# A helical minibinder against a TlpA family disulfide reductase

The starting design is a 64-residue minibinder that lays two helices and its N-terminal loop against a TlpA family protein disulfide reductase from Gammaproteobacteria. Every structure and every effect on binding described here is computed, not measured.

Target sequence: MVTFKNCKALCVTIAFVAAISSCDSASTGNSAVHGPQFGQQLNAQGINALGDTVSLADFAGRPVWVDYAAEWCAACTPQSATIHSLSSAYKGDVVFVTVMTSEPAGFGHPATQATAQRWAERTSLDPARVVTADFSSMTLPQHALFAPDGTEIFRHTGSLSAAEIRAALKRL

Starting binder sequence: QIPFEEFTPRQLSDQKSNFEEMLELLREKLEDNPDMSEEERQFYEQRREIVIENLQRVLEVMAQ

The two are predicted to dock like this:
Amino acid sequence: MVTFKNCKALCVTIAFVAAISSCDSASTGNSAVHGPQFGQQLNAQGINALGDTVSLADFAGRPVWVDYAAEWCAACTPQSATIHSLSSAYKGDVVFVTVMTSEPAGFGHPATQATAQRWAERTSLDPARVVTADFSSMTLPQHALFAPDGTEIFRHTGSLSAAEIRAALKRL
Amino acid sequence: QIPFEEFTPRQLSDQKSNFEEMLELLREKLEDNPDMSEEERQFYEQRREIVIENLQRVLEVMAQ
Repeated sequence: MVTFKNCKALCVTIAFVAAISSCDSASTGNSAVHGPQFGQQLNAQGINALGDTVSLADFAGRPVWVDYAAEWCAACTPQSATIHSLSSAYKGDVVFVTVMTSEPAGFGHPATQATAQRWAERTSLDPARVVTADFSSMTLPQHALFAPDGTEIFRHTGSLSAAEIRAALKRL
Repeated sequence: QIPFEEFTPRQLSDQKSNFEEMLELLREKLEDNPDMSEEERQFYEQRREIVIENLQRVLEVMAQ
């Protein structure tokens, strides 16, 4: 008898199976739906302004507030001043991270480490916490709050006042 | 579809300002780079159309 092939696991028999082969089948299972967003999947990664790889798993055990921004986003500059002030006020209690988009929503150019560097310098945010990642949106700023176990417990599109962010933090 | 009808007036104003800025940047990109490849030009033109549609939707909601 010879062989076969097979392929690919699943693949092997008959039917159609087609799926059968999905060789990785499930198409790779576990894939993100609209591209990875920082914090929606523990293994989603980005590069911060210092050049280090960052993911939500790095902050396990601590609540994380993420704001999402871009250099083309006129509303994001005043929002970052609010985030800066709150990151200082909640130091030790909540980690604040800013994600620069790689969304082609206007220009098609992904955010790079240089994008995060310019944003951190412009806003005075901690460069270790300004991150580029594969994230897409045409509506910014956005916010998400992740509980210490990584669960997303709040999400909002648009700017928020400091009082509104403090109110959302009470969900912890 | 972005649910602009659920946005507060401040949130709508944020998006209006963002879409207006995007349109200006897209206008500059398309006008200032006449040697842009056809593929890249089509990408920015499609993006411009999407931004115009979203800006129109924001303005319609703000007028209600």

On helix 1, binder Q11 hydrogen-bonds to target H156, binder D14 to target S159, and binder Q15 to the backbone of target L140. Binder N18 rests on target C73 and bonds to the target backbone at A74, A75 and L140. Further along, binder F19, M22, L25 and L26 cover a largely hydrophobic surface formed by target W72, G106, F107 and M138.

On helix 2, binder F43, Y44 and R47 meet the target loop from P104 to F107, while binder I50 touches target M138. In the N-terminal loop, binder I2 and F7 lie on target T139 and T157, respectively. Each swap below changes a binder residue in the best design so far, and the mutant is judged against that design.

## Around target M138, T139 and the F107 loop

Mutant I50→G: predicted affinity is about flat. Isoleucine reaches from helix 2 to target M138, whereas glycine makes no lasting contact, and binder F19 also loses its hold on that methionine. These contacts seem to contribute little in this design. The starting design stays.

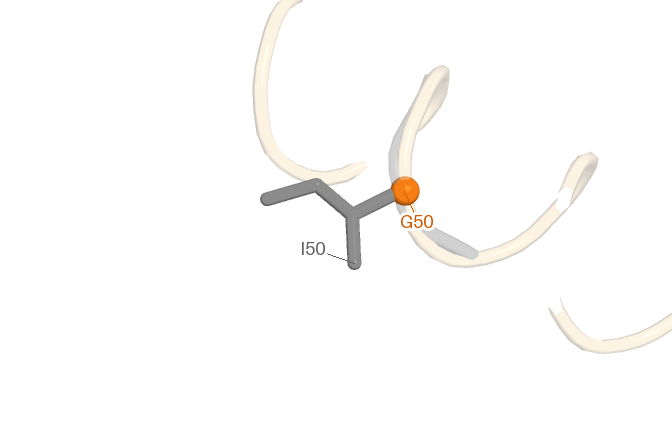
Close-up of I50→G with the old binder laid onto the new pose, old side chains in gray, new in orange and target residues in blue, though none is near enough to draw here. Only one of the repeated predictions is pictured each time, with dashes for its possible hydrogen bonds; the description keeps to bonds found in a majority of the models.

For the I2→M variant, binding to the target is predicted to deteriorate. Isoleucine sits against target T139, but with methionine the binder cannot be placed reliably, so there are no new contacts to read. A compact, branched side chain may steady this loop better than a long, flexible one. Binder I2 is retained.

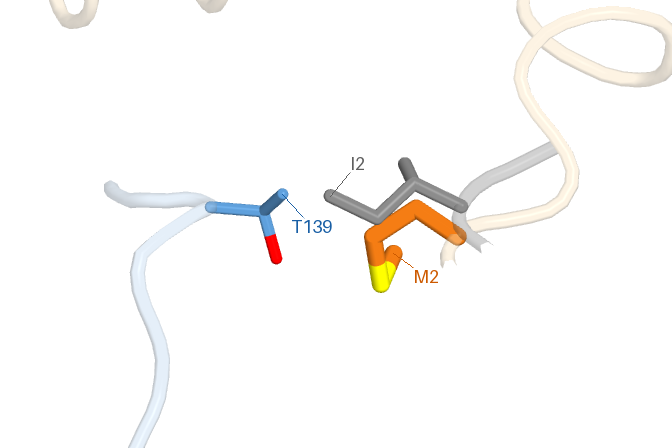
The I2→M swap beside target T139.

Model output for R47→N: greatly improved binding to the target. Arginine lies along target A105 and G106. Asparagine instead sits against target G106 and F107 and hydrogen-bonds to the F107 backbone. A short, neutral amide plausibly suits this loop, where small residues leave the main chain accessible.

Other contacts rearrange too and may share in the gain. Binder N18, F43 and Y44 pick up target W72, G106 and H109, respectively, while binder F7, M22 and L25 let go of target T157, M138 and F107. R47→N is carried forward.

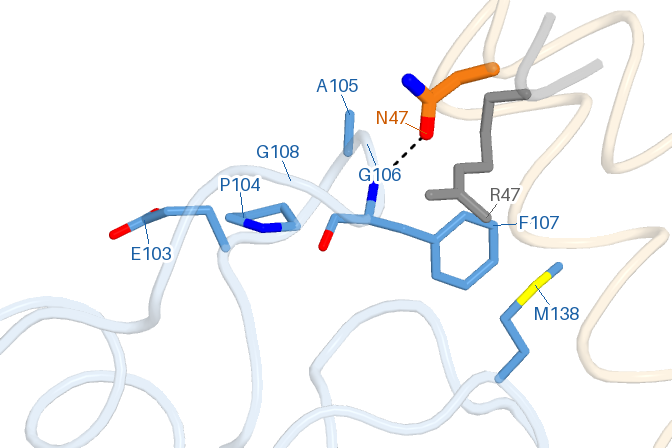
The R47→N swap with target residues E103 through G108 and M138.

## Helix 1 at target S159

For R10→Y, relative to the best design so far, predicted binding deteriorates sharply. In the current design, binder R10 forms a salt bridge with target E164 and a hydrogen bond to the backbone of target S159. The tyrosine mutant has no dependable pose. Losing the positive charge opposite the glutamate is a likely cause, though the rigid ring may also fit poorly. Arginine stays.

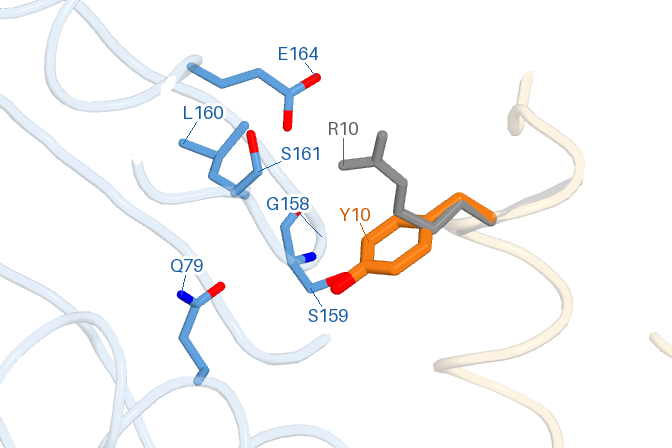
The R10→Y variant laid onto the earlier design's pose, near target Q79, S159, S161 and E164.

Computed for D14→N: much weaker binding to the target. Aspartate touches target A75 and hydrogen-bonds to both the backbone and the side chain of target S159. With asparagine, the binder's placement becomes uncertain. The two residues are nearly the same size, which points to the carboxylate itself: both of its oxygens accept hydrogen bonds, whereas the amide turns one into a donor group and removes the charge. The swap is dropped.

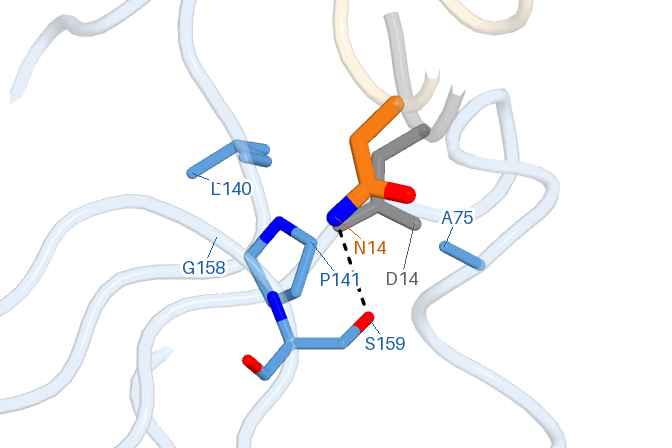
The D14→N swap among target A75, L140, P141, G158 and S159.

## Target W72 to A75 and the neighboring loops

Following L25→A, this binder is expected to bind the target far more weakly. Leucine lies against target W72, while alanine keeps no regular contact with the target, and binder F43 also comes away from target G106. A methyl group is probably too short to cover the tryptophan ring. Leucine is kept.

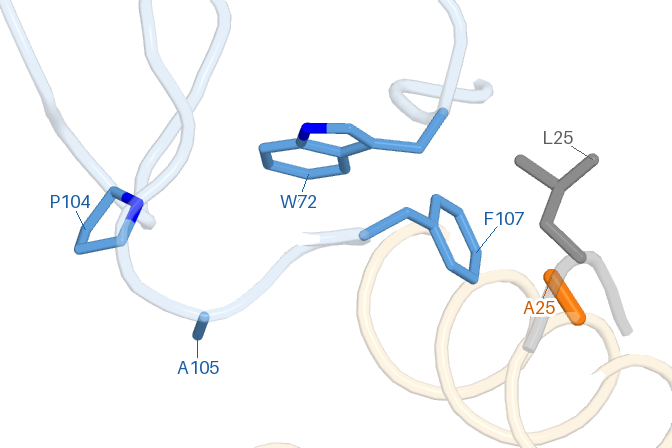
The L25→A swap with target W72, P104, A105 and F107.

Mutant F43→L: predicted affinity is down. Phenylalanine spans target G106, G108 and H109, of which leucine reaches only G108. Binder N47 also loses its hydrogen bond to the backbone of target F107. New contacts from binder M22 to target M138, and from binder L25 and L26, both to target F107, do not make up the difference. The broad ring may help align helix 2 with the loop, and it stays.

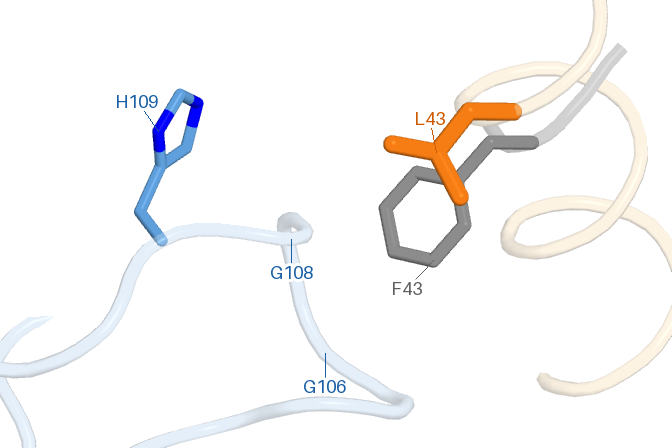
The F43→L swap facing target G106, G108 and H109.

For the E21→Y variant, binding to the target is predicted to improve. Glutamate touches only target W72, and tyrosine extends that contact to target A74. An aromatic ring is likely a better cover for this nonpolar patch than a charged side chain. The gain comes even though binder N18, F43 and Y44 lose contact with target W72, G106 and H109, respectively. The best design so far is now E21→Y/R47→N.

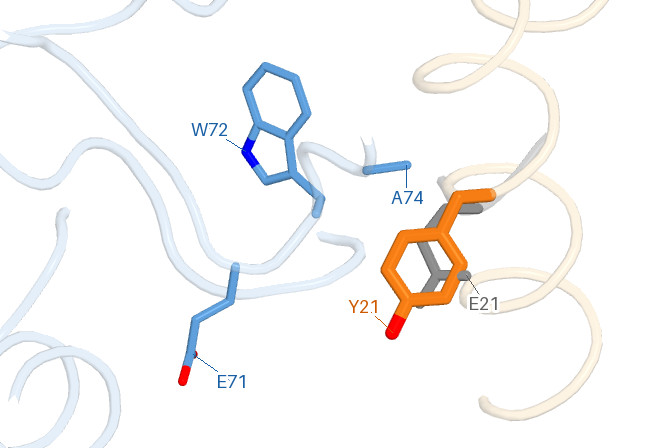
The E21→Y swap next to target E71, W72 and A74.

Model output for D14→F: severely impaired binding to the target. Aspartate still sits on target A75 and bonds to target S159, and replacing it leaves no trustworthy pose. Phenylalanine cannot make those hydrogen bonds and needs more room. Taken with the asparagine result, this suggests a site suited to a small, charged acceptor. Binder D14 remains.

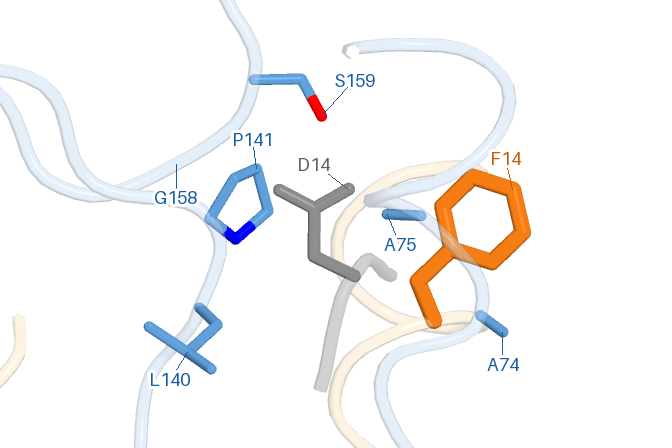
The D14→F swap with nearby target residues including A74, A75, L140 and S159.

For L25→K, relative to the best design so far, modelled binding deteriorates. Lysine rests on target F107 in place of leucine's partner, target W72, and binder N47 no longer packs against that phenylalanine. Alanine and lysine both give up the tryptophan contact, so hydrophobic cover there looks like the main job of binder position 25. The swap is not kept.

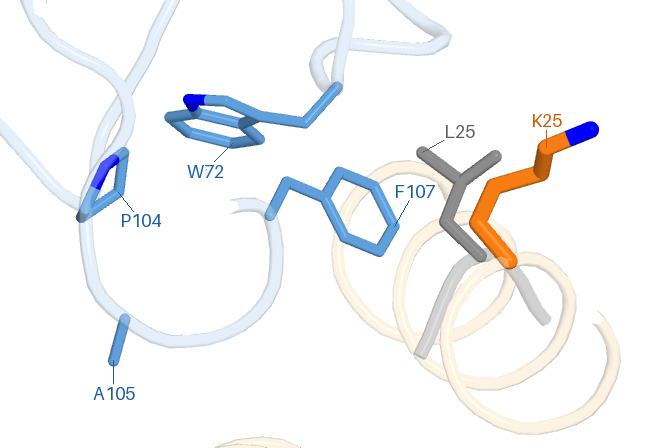
The L25→K swap with target W72, P104, A105 and F107.

## The target T139 side

Computed for Q15→Y: weaker binding to the target. Both residues touch target T139, but only glutamine hydrogen-bonds to the backbone of target L140. The binder also shifts, separating its I2 from target T139 and undoing the packing of its N47 against target F107. The missing bond and the ring's bulk could each contribute. Glutamine stays.

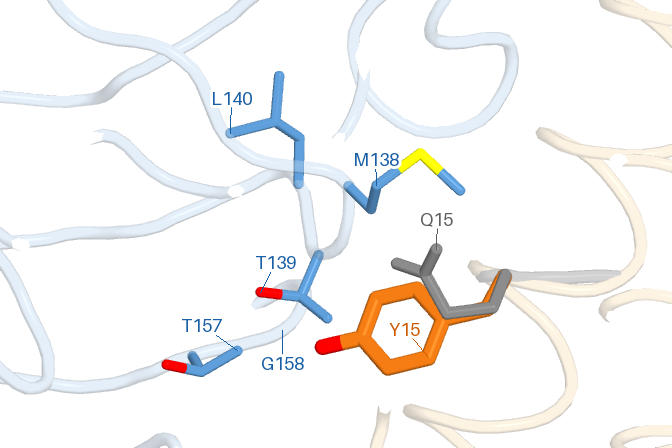
The Q15→Y swap, with the old binder laid onto the new pose, near target M138, T139, L140, T157 and G158.

Following F7→Y, this binder is predicted to bind the target more weakly. Phenylalanine now rests on target T139, whereas tyrosine only grazes target T139 and T157. Binder Q1 gains a hydrogen bond to target T139, but binder I2 loses its contact there. The added hydroxyl appears to unsettle the loop's nonpolar packing, and phenylalanine is retained.

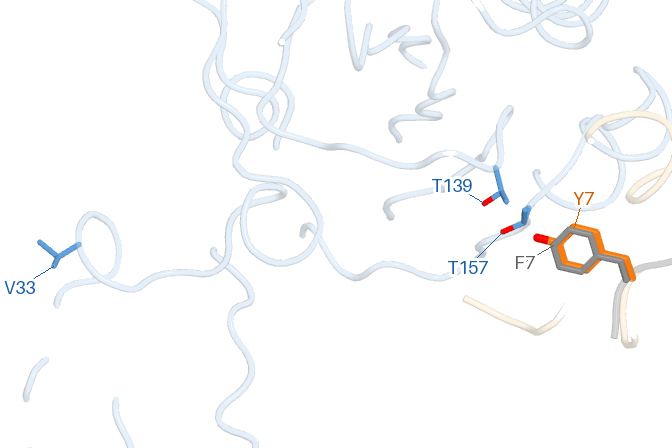
The F7→Y swap with target V33, T139 and T157.

## The middle of helix 1

Mutant M22→L: predicted affinity is up. Methionine contacts target W72 alone, while leucine bridges target W72 and F107. Binder N18 regains its contact with target W72, although binder R10 loses its bond to the backbone of target S159. The branched, less flexible leucine probably fits more snugly against the two aromatic residues. The best design so far becomes E21→Y/M22→L/R47→N.

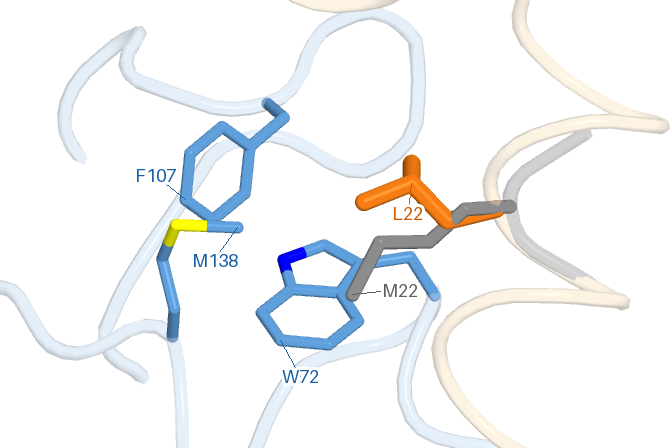
The M22→L swap among target W72, F107 and M138.

For the N18→Y variant, binding to the target is expected to deteriorate severely. Asparagine nestles against target W72 and C73 and hydrogen-bonds to the target backbone at A74, A75 and L140. No reliable placement emerges with tyrosine. Its ring is probably too large for a site where a small amide, able to donate and accept, links two stretches of target backbone. Asparagine stays.

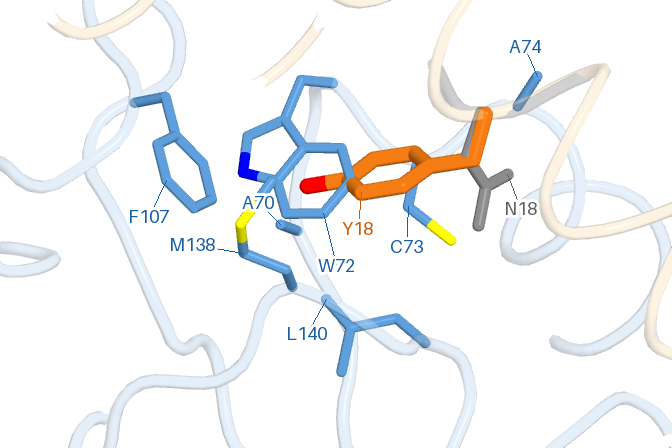
The N18→Y variant laid onto the earlier design's pose, with target residues including W72, C73, A74 and L140.

## The binder's N terminus and helix 2

Model output for Q1→G: essentially unaltered binding to the target. Neither glutamine nor glycine holds a stable contact with the target, consistent with a loose chain end that contributes little. The swap is not carried forward.

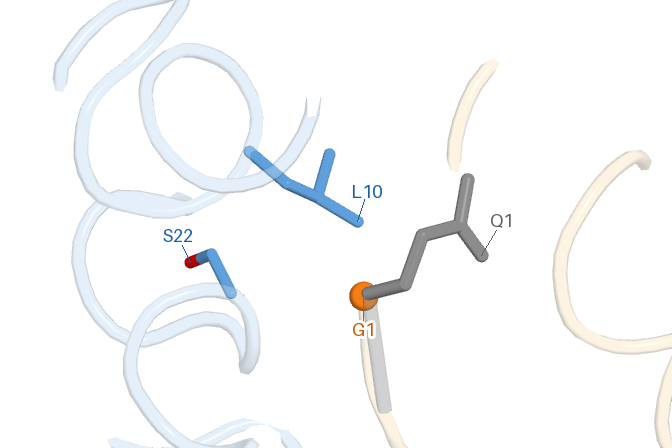
The Q1→G swap, with the old binder laid onto the new pose and target L10 and S22 drawn.

For Q46→R, relative to the best design so far, predicted binding is about unchanged. Although this position adjoins binder N47, neither side chain engages the target consistently, so the added charge apparently finds no partner. Glutamine remains.

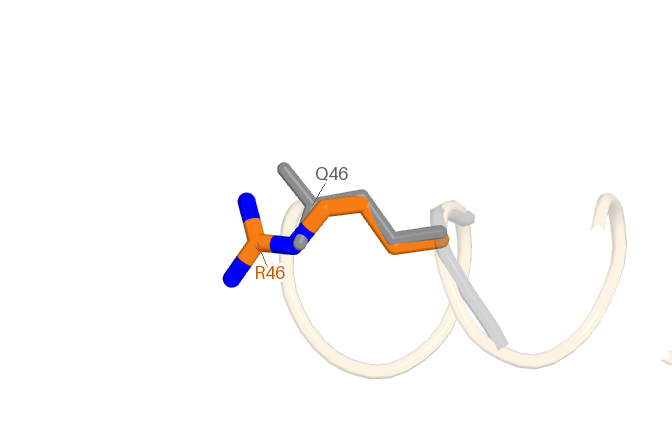
The Q46→R swap, with no target residue near enough to be drawn.

Computed for F43→Y: about the same binding to the target. Tyrosine keeps the ring's contacts with target G108 and H109, adds hydrogen bonds to their backbones, and both touches and bonds to target E103. Binder L26 and Y44 also gain contact with target A105. These extra contacts do not explain the flat result, though exposed hydrogen bonds often merely replace bonds to water. Phenylalanine stays.

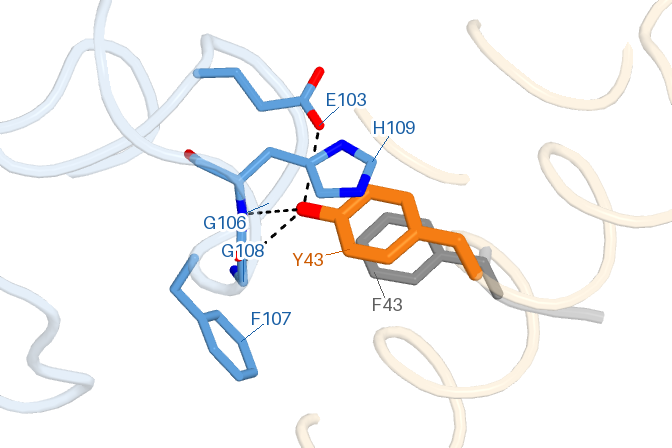
The F43→Y swap beside target E103 and G106 through H109.

## Beside target C73 and A74

Following Y21→F, this binder is predicted to bind the target about as strongly as before. Phenylalanine covers target W72 and A74 just as tyrosine does. This suggests that the earlier gain at this position comes from replacing glutamate with a ring and owes little to the hydroxyl. Tyrosine is kept.

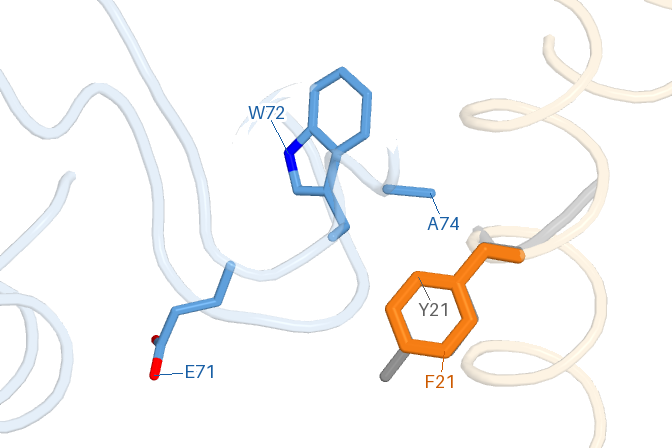
The Y21→F swap next to target E71, W72 and A74.

Mutant N18→T: predicted affinity is far down. Asparagine ties together the target backbone at A74, A75 and L140, and the threonine mutant yields no convincing pose. Threonine is polar but shorter and branched close to the main chain, so it probably cannot rebuild those bonds. With both a larger and a smaller replacement faring badly, the amide's geometry seems to be what matters. The swap is dropped.

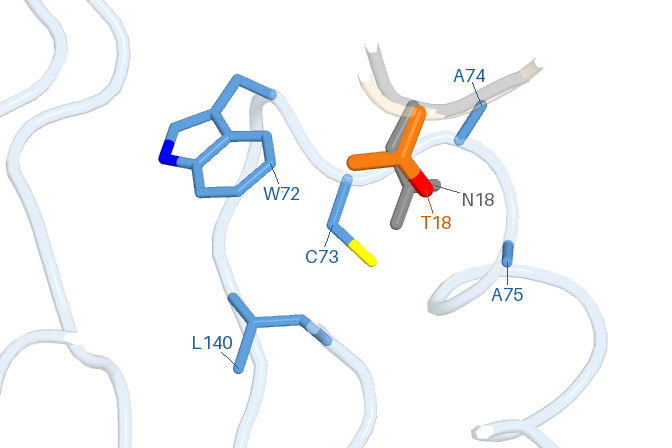
The N18→T variant laid onto the earlier design's pose, with target W72, C73, A74, A75 and L140.

## The whole interface

The best design overall is E21→Y/M22→L/R47→N. It is predicted to bind far better than the starting design, and its interface is modelled with confidence.

Final binder sequence: QIPFEEFTPRQLSDQKSNFEYLLELLREKLEDNPDMSEEERQFYEQNREIVIENLQRVLEVMAQ

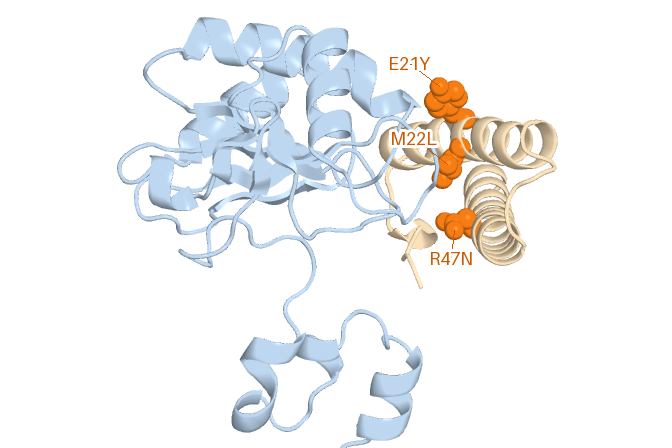
The final complex, with the target in pale blue, the binder in pale orange and the side chains that differ from the start as orange spheres.

The predictions favor a precise set of polar side chains on binder helix 1: aspartate at 14 for target S159, asparagine at 18 for the target backbone at A74, A75 and L140, arginine at 10 opposite target E164, and glutamine at 15 for the backbone of target L140. The aromatic replacements tried at these positions all weaken predicted binding, as do the milder D14→N and N18→T.

Around target W72, they favor hydrophobic cover, with tyrosine or phenylalanine at binder position 21 and leucines at 22 and 25. Shortening binder L25 to alanine or replacing it with lysine is disfavored. Along the target F107 loop, they prefer a short, backbone-bonding asparagine to arginine at binder position 47, and an aromatic ring to leucine at 43. Near target T139, binder I2 and F7 both fare better than the close substitutes tried.

Binder positions 1, 46 and 50 tolerate the swaps tested, and extra hydrogen bonds at 43 bring no clear predicted gain. Overall, the predictions favor a binder that preserves its polar fit to the target's exposed backbone while packing closely around target W72 and F107.